# Nanobody mutations at a mixed nonpolar and charged site on an ABM domain

The target, a bacterial ABM domain-containing protein, presents a site where nonpolar side chains lie among charged ones on helices and strands. A binder must bury that surface without leaving polar groups stripped of both water and partners. All structures and binding effects described here are computational predictions, with no experimental measurement behind them.

Target sequence: MTGNVHWMLEVAVKDGQLDAFRALMEEMVAATRDNEPDALNYEWAISGDGATCHIYERYRDSAAVMTHIAWFGANAAKRFLAIAEPKRLTVYGSPDEAATKALDRMGAVYMKPLGGFAR

Starting nanobody sequence: QVQLVESGGGLVQAGGSLRLSCAASGFTDSIYATAWFRRAPGKEREFVAYIRPFGGRTEYTDSVKGRFTISRDHAKNTVSLQMNSLRPEDTAVYYCAKITIFFGVLLDYWGQGTRVTVSA

This is the structural model for those sequences.
């Protein structure tokens, strides 16, 4: 494990909203890729029926987490939640006190590092 | 489709007890806290208690501390509110809610409510 903070966010795509969801995902991916060099993974995977999306996010450190949370809250959260429903947020790594406070309010489940490696 | 159904309301004498239950269907609630609110006749809805989905952290409004207990049954996917030492001022319609603040945005679901009447 590294000093990275990362998570899996599982969401349900609301009925009839898949096209809007894909369009918003493309906007968010482009913005994150262009503006957040410390967002190291930002990978959205959709189920075969389009009803469930898993979003894997990996951040260099807790400061990078706070940067993304602030951007999402200001720029995308209302639109995202109009078309998708969060179901589970599982957090890996060791977020600092500020990041943990933010993630706690979102109902995060934490999995502390046990062992392993990353290349 | 999400549906919350409260049960266990009824008429009870002061000093008595009731147990309310909240059942969720069509909903796997990994990020939502479950909360109880109540609305007395002619008054605004007020917070009573909540429990987080993991870790079991609970909170209560001051007027019910030591008398009410919120608990979760994982096997039945239900949340209960045990109400002991009931007083006439506890008379209200009690609502179950699933609530979270996700990236600064409030997300909530509400049941229809169950009536509790505490007679003197």
């Amino acid at each position: 494990m590294t000093g990275n903070v990362h998570w899996m966010l599982e969401v349900a795509v609301k009925d009839g909203q898949l096209d809007a969801f894909r369009a918003l995902m493309e906007e968010m991916v482009a913005a994150t890729r262009d503006n957040e060099p410390d967002a190291l993974n930002y990978e959205w995977a959709i189920s075969g029926d389009g009803a469930t999306c898993h979003i894997y996010e990996r951040y260099r450190d807790s400061a990078a987490v706070m940067t993304h949370i602030a951007w999402f809250g200001a720029n995308a959260a209302k639109r995202f939640l109009a078309i998708a429903e969060p179901k589970r947020l599982t957090v890996y790594g060791s977020p600092d006190e500020a990041a943990t406070k933010a993630l706690d309010r979102m109902g995060a489940v934490y999995m502390k590092p046990l062992g392993g490696f990353a290349r | 489709q999400v549906q919350l159904v409260e049960s266990g309301g009824g008429l009870v004498q002061a000093g008595g007890s009731l147990r309310l239950s909240c059942a969720a269907s069509g909903f796997t609630d990994s990020i939502y806290a479950t909360a109880w609110f109540r609305r007395a006749p002619g008054k605004e809805r007020e917070f009573v208690a909540y429990i987080r989905p993991f870790g079991g952290r609970t909170e209560y409004t001051d007027s019910v501390k030591g008398r009410f207990t919120i608990s979760r049954d994982h096997a039945k996917n239900t949340v209960s509110l045990q109400m002991n030492s009931l007083r006439p001022e506890d008379t209200a319609v009690y609502y179950c809610a699933k609530i979270t603040i996700f990236f600064g945005v409030l997300l909530d679901y509400w049941g229809q409510g169950t009536r509790v009447t505490v007679s003197a």

Residues are numbered sequentially along each chain, not by an antibody scheme. Each variant is built on and compared with the template, the best design up to that point.

## Phe27Glu

Phe27Glu would probably leave binding about the same, and it is not retained. In CDR1, Phe27 only grazes target Glu85 and Lys87. The glutamate forms a salt bridge with Lys87 but also approaches the like charge of Glu85, so attraction and repulsion may cancel.

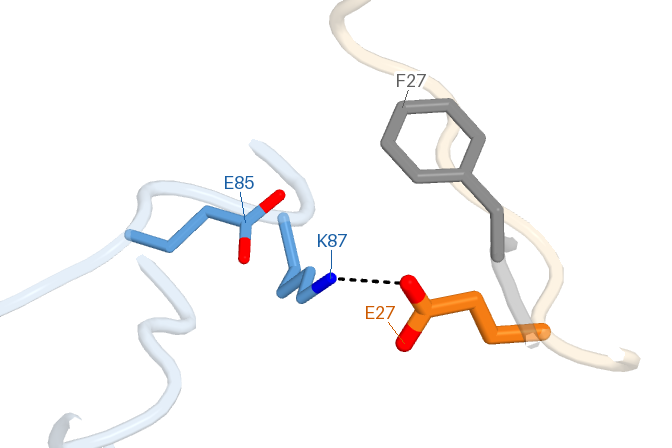
Phe27Glu beside target Glu85 and Lys87, with the old side chain gray, the new one orange and target residues blue. Only one of the repeated predictions is pictured each time, with dashes for its possible hydrogen bonds; the text goes by what most predictions agree on, which may be fewer bonds.

## Ile101Thr and Val105Pro

Predicted affinity with Ile101Thr and Val105Pro is reduced, and the template stands. In its CDR3, Ile101 lightly touches target Arg105 and Met106, while Val105 rests against target Leu81. The variant has no reliable bound model. Proline may distort the loop, but the two mutations' effects cannot be separated.

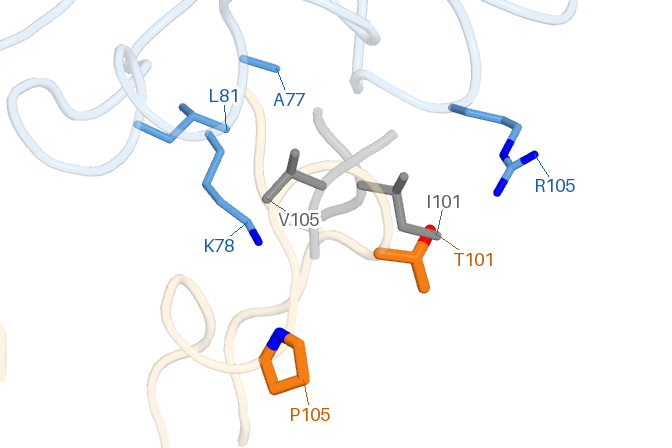
Ile101Thr and Val105Pro laid onto the template's pose, with target Ala77, Lys78, Leu81 and Arg105.

## Ile31Thr and Phe103Met

With Ile31Thr and Phe103Met, modelled engagement of the target wanes, and neither is kept. In the template, CDR1 Ile31 lies against target Pro86, Arg88 and Leu89, and CDR3 Phe103 against target Ile69, Phe72 and Met106. The variant cannot be placed confidently, so poorer packing at either patch is only a possible cause.

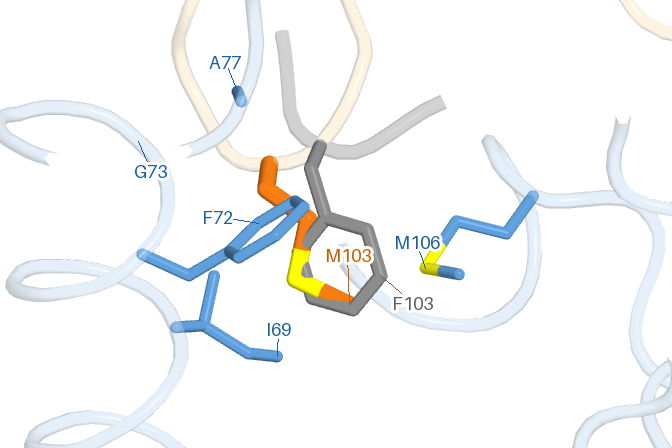
Phe103Met with target Ile69, Phe72, Gly73, Ala77 and Met106.

## Ser30Lys

The Ser30Lys variant is predicted to bind worse and is set aside. Ser30 in CDR1 makes marginal contact with target Lys87. The lysine's position is uncertain, but an added positive charge near target Lys87 and Arg88 could be repelled.

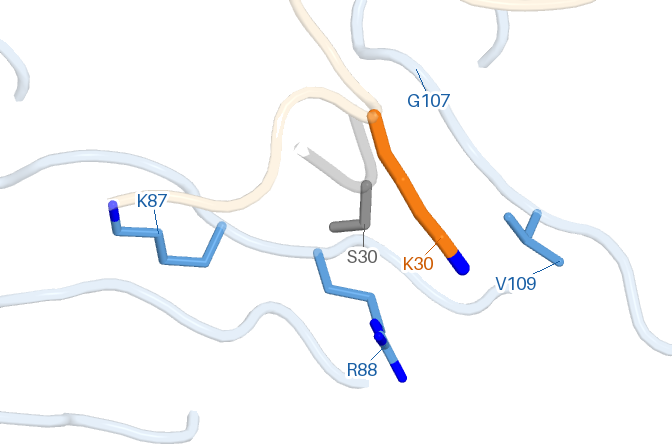
Ser30Lys with target Lys87, Arg88, Gly107 and Val109.

## Phe27Thr and Phe102Thr

Phe27Thr and Phe102Thr undermine the computed interaction, leaving the template unchanged. Binder Phe27 is peripheral, whereas CDR3 Phe102 sits among target Leu9, Leu81, Pro86 and Met106. No dependable pose emerges. A small polar threonine plausibly suits that nonpolar pocket poorly, although this pair does not isolate the effect.

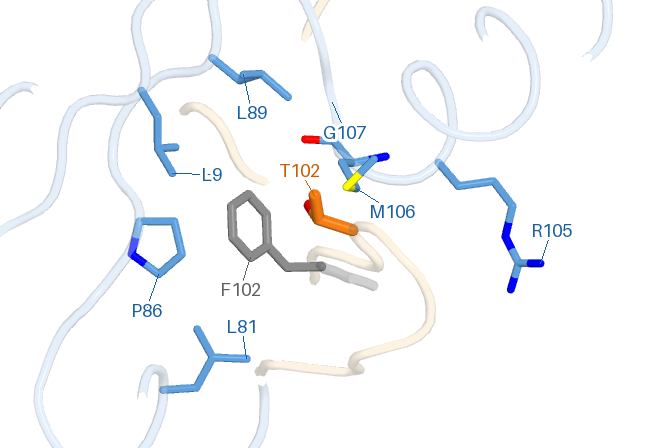
Phe102Thr laid onto the template's pose, with target Leu9, Leu81, Pro86 and Met106.

## Asp29Ser

Asp29Ser would probably improve binding greatly, and this variant becomes the template. Asp29 in CDR1 has no stable target contact. Serine hydrogen-bonds to the backbone of target Pro86 and lies against Lys87. Binder Thr28 also gains a hydrogen bond to that lysine, while binder Tyr109 loses one to target Glu85.

A small neutral hydroxyl can donate a hydrogen bond to a backbone carbonyl, which a carboxylate cannot. Removing a negative charge near target Glu85 may further help the loop settle against the strand.

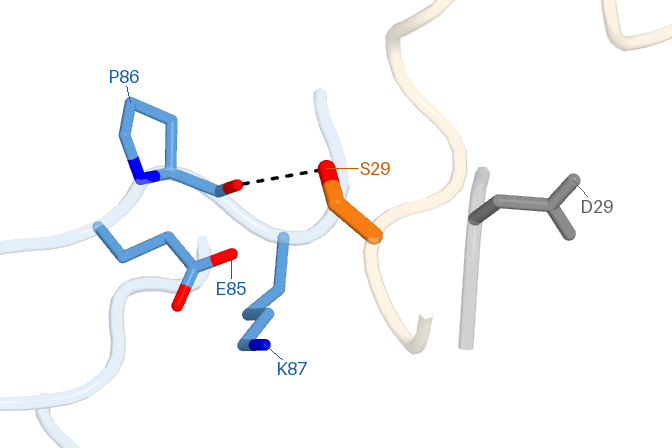
Asp29Ser with target Glu85, Pro86 and Lys87.

## Ile101Leu and Phe103Tyr

Predicted affinity with Ile101Leu and Phe103Tyr is improved, and both join the template. Like isoleucine before it, Leu101 contacts target Arg105 and shares a backbone hydrogen bond with it. Tyr103 keeps the ring's contacts with target Ile69, Phe72 and Met106. These unchanged partners do not explain the gain, and neither mutation can be credited alone.

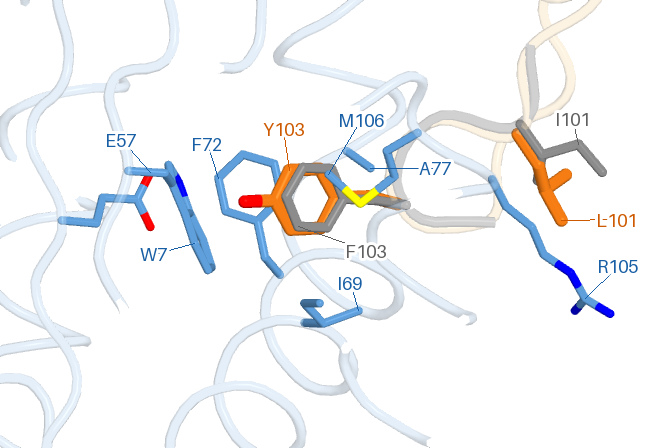
Ile101Leu and Phe103Tyr with target Trp7, Glu57, Ile69, Phe72, Arg105 and Met106.

## Phe102Leu and Tyr103Met

With Phe102Leu and Tyr103Met, modelled engagement falls sharply, so the template keeps both rings. Its Phe102 contacts target Leu9, Phe80, Leu81, Pro86 and Met106, and its Tyr103 covers the adjoining patch. The variant yields no trustworthy pose. Both replacements are nonpolar, which suggests that hydrophobicity without the right size and shape is insufficient.

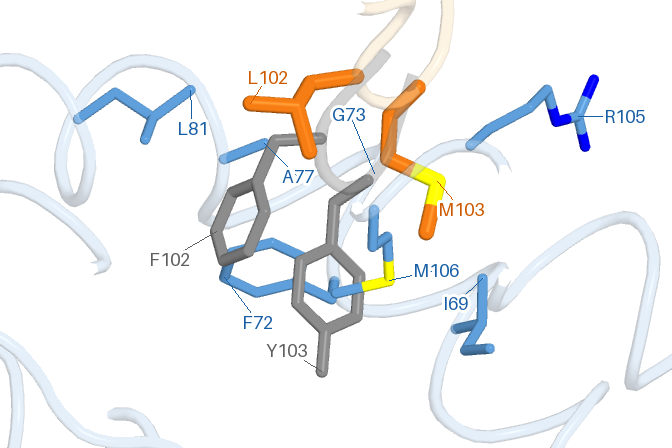
Phe102Leu and Tyr103Met with target Ile69, Phe72, Leu81 and Met106.

## Ile31His

The Ile31His variant is expected to bind far worse and is dropped. Binder Ile31 fits against target Pro86 and Arg88, while the histidine cannot be located reliably. A flat, polar ring may be a poor substitute for a branched hydrocarbon along this strand.

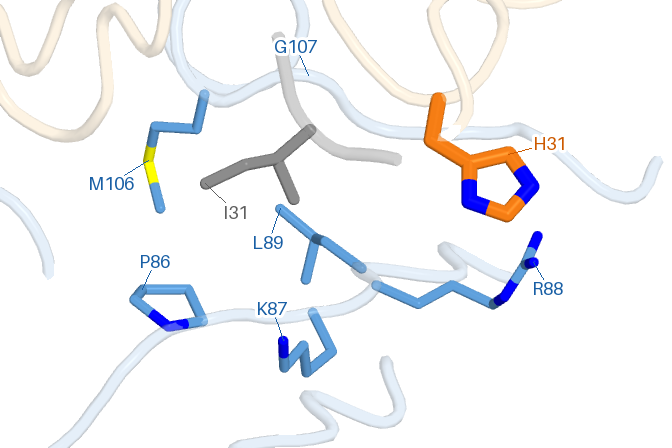
Ile31His laid onto the template's pose, with target Pro86, Lys87, Arg88 and Leu89.

## Ser29Trp and Ile31Leu

Ser29Trp and Ile31Leu severely weaken the predicted interaction and are not carried forward. In the template, Ser29 bonds to the backbone of target Pro86, and Ile31 touches target Pro86 and Arg88. The variant's binding geometry is unresolved. Tryptophan replaces the hydroxyl with considerable bulk and leucine shifts a branch point, so either could disturb the fit.

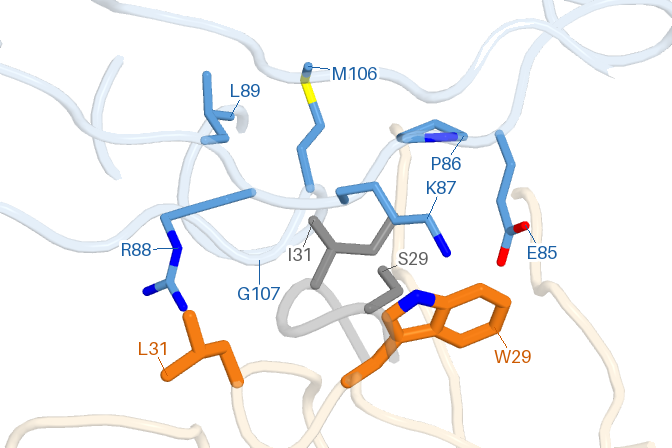
Ser29Trp and Ile31Leu laid onto the template's pose, with target Glu85, Pro86, Lys87 and Arg88.

## Phe102Met and Leu107Phe

Phe102Met with Leu107Phe would probably compromise binding greatly, and the template stands. Met102 still reaches target Leu81, Pro86 and Met106 but loses Leu9 and Phe80. CDR3 position 107 touches target Leu81 with either side chain, and contact with target Ala77 passes from binder Val105 to Tyr103. Incomplete filling of the pocket is a reasonable explanation, though added bulk at 107 may contribute.

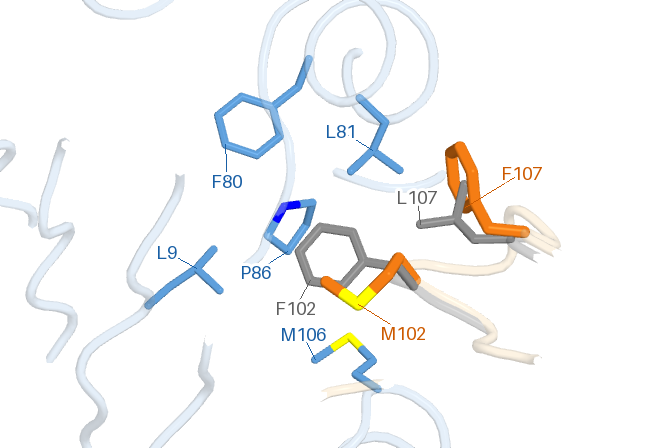
Phe102Met and Leu107Phe with target Leu9, Phe80, Leu81, Pro86 and Met106.

## Arg52Asn and Thr100Ser

Computed affinity with Arg52Asn and Thr100Ser is essentially unaltered, and neither is adopted. Arg52 in CDR2 forms a salt bridge with target Asp104, which asparagine only brushes. CDR3 Thr100 hydrogen-bonds to the backbone of target Arg105, whereas serine makes only glancing contacts. A new salt bridge between binder Glu59 and target Arg105 may offset these losses.

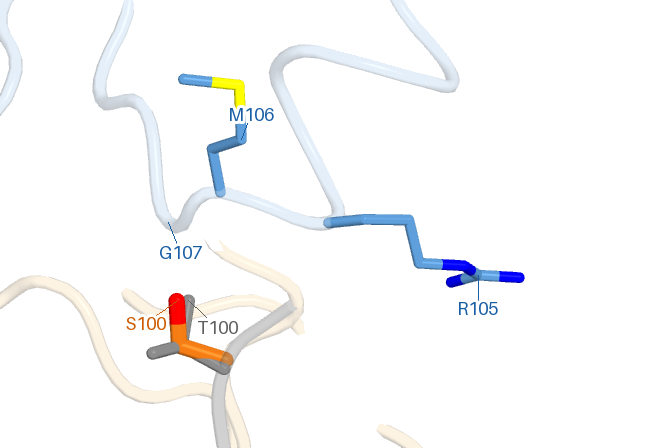
Thr100Ser with target Arg105, Met106 and Gly107.

## Ser30Tyr and Phe102Trp

With Ser30Tyr and Phe102Trp, modelled engagement persists at about the same level, so the template is retained. Tyr30 preserves the backbone-to-backbone hydrogen bond with target Lys87 and trades serine's additional bond for packing against target Arg88. Trp102 keeps target Leu9, Leu81, Pro86 and Met106 but not Phe80. Binder Arg52 gains a hydrogen bond to the backbone of target Asp104, and binder Val105 leaves target Ala77. The pocket appears to accept a larger aromatic ring, at least in this pairing.

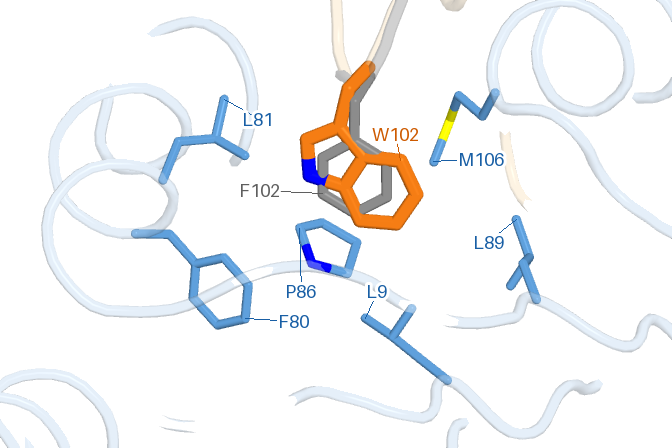
Phe102Trp with target Leu9, Phe80, Leu81, Pro86, Leu89 and Met106.

## Thr28Tyr and Val105Leu

The variant carrying Thr28Tyr and Val105Leu is predicted to bind worse and is discarded. Tyr28 gives up threonine's hydrogen bond to target Lys87 and finds no lasting partner. Leu105 adds target Lys78 to valine's contacts with Ala77 and Leu81, while binder Pro53 loses contact with target Gly107. The extra helix contact may be too little to repay these losses.

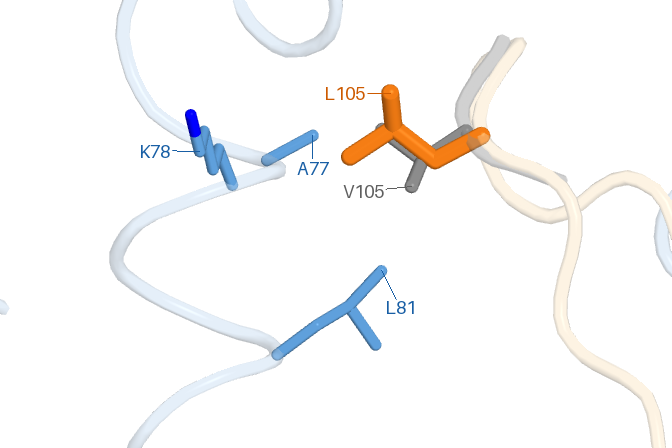
Val105Leu with target Ala77, Lys78 and Leu81.

## Leu101Asp and Tyr103Leu

Leu101Asp and Tyr103Leu undermine the modelled interaction, and the template stays. Asp101 keeps the backbone hydrogen bond with target Arg105 but loses the packing and gains no salt bridge. Leu103 still touches target Ile69, Phe72 and Met106, while binder Phe102 exchanges target Phe80 for Phe72. Less complete nonpolar coverage at either mutated position could account for the decline.

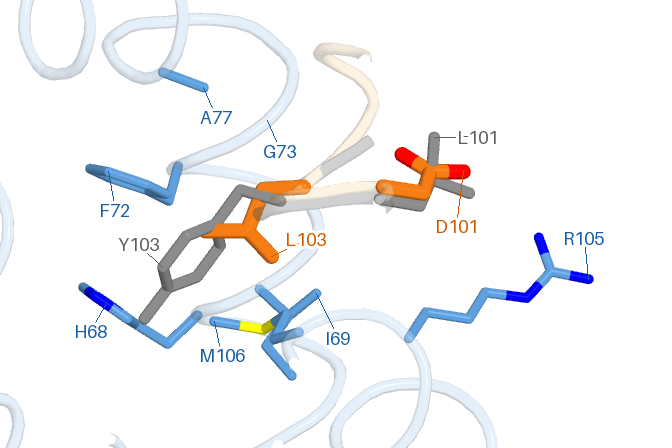
Leu101Asp and Tyr103Leu with target His68, Ile69, Phe72, Arg105 and Met106.

## Phe102Val

Phe102Val would probably impair binding severely, and it is not kept. No credible bound arrangement is obtained, but valine is likely too short to span target Leu9, Phe80, Leu81, Pro86 and Met106 as the ring does. This single mutation shows that the predictions are sensitive to binder position 102 itself.

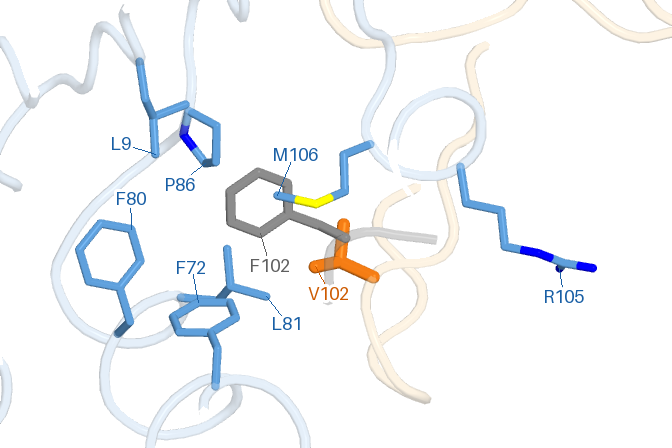
Phe102Val with target Leu9, Phe80, Leu81, Pro86 and Met106.

## Asp29Ser, Ile101Leu and Phe103Tyr together

The best design overall carries Asp29Ser, Ile101Leu and Phe103Tyr. It is predicted to bind far better than the starting nanobody, with moderate confidence in the modelled interface.

Final sequence: QVQLVESGGGLVQAGGSLRLSCAASGFTSSIYATAWFRRAPGKEREFVAYIRPFGGRTEYTDSVKGRFTISRDHAKNTVSLQMNSLRPEDTAVYYCAKITLFYGVLLDYWGQGTRVTVSA

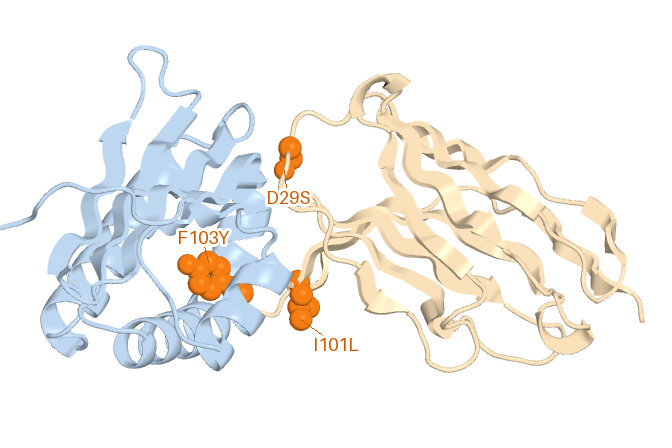
The whole final complex, with the target pale blue, the binder pale orange and the side chains from Asp29Ser, Ile101Leu and Phe103Tyr as orange spheres.

## What the target wants from a binder

The predictions favor an aromatic CDR3 over the target's nonpolar surface. Binder position 102 suits phenylalanine, or possibly tryptophan, in the pocket around target Leu9, Leu81 and Met106. Binder Leu101 and Tyr103 are favored as a pair, leucine against target Arg105 and tyrosine against target Ile69 and Phe72. Binder Val105 and Leu107 cover target Leu81.

Along the target strand from Pro86 to Arg88, they favor small hydrogen-bonding side chains at binder positions 28 and 29, most clearly Ser29, and isoleucine at 31. Binder positions 27, 52 and 100 appear more tolerant. The predictions argue against lysine at 30, histidine at 31 and nonaromatic residues at 102 or 103, although the evidence at 103 comes entirely from paired mutations.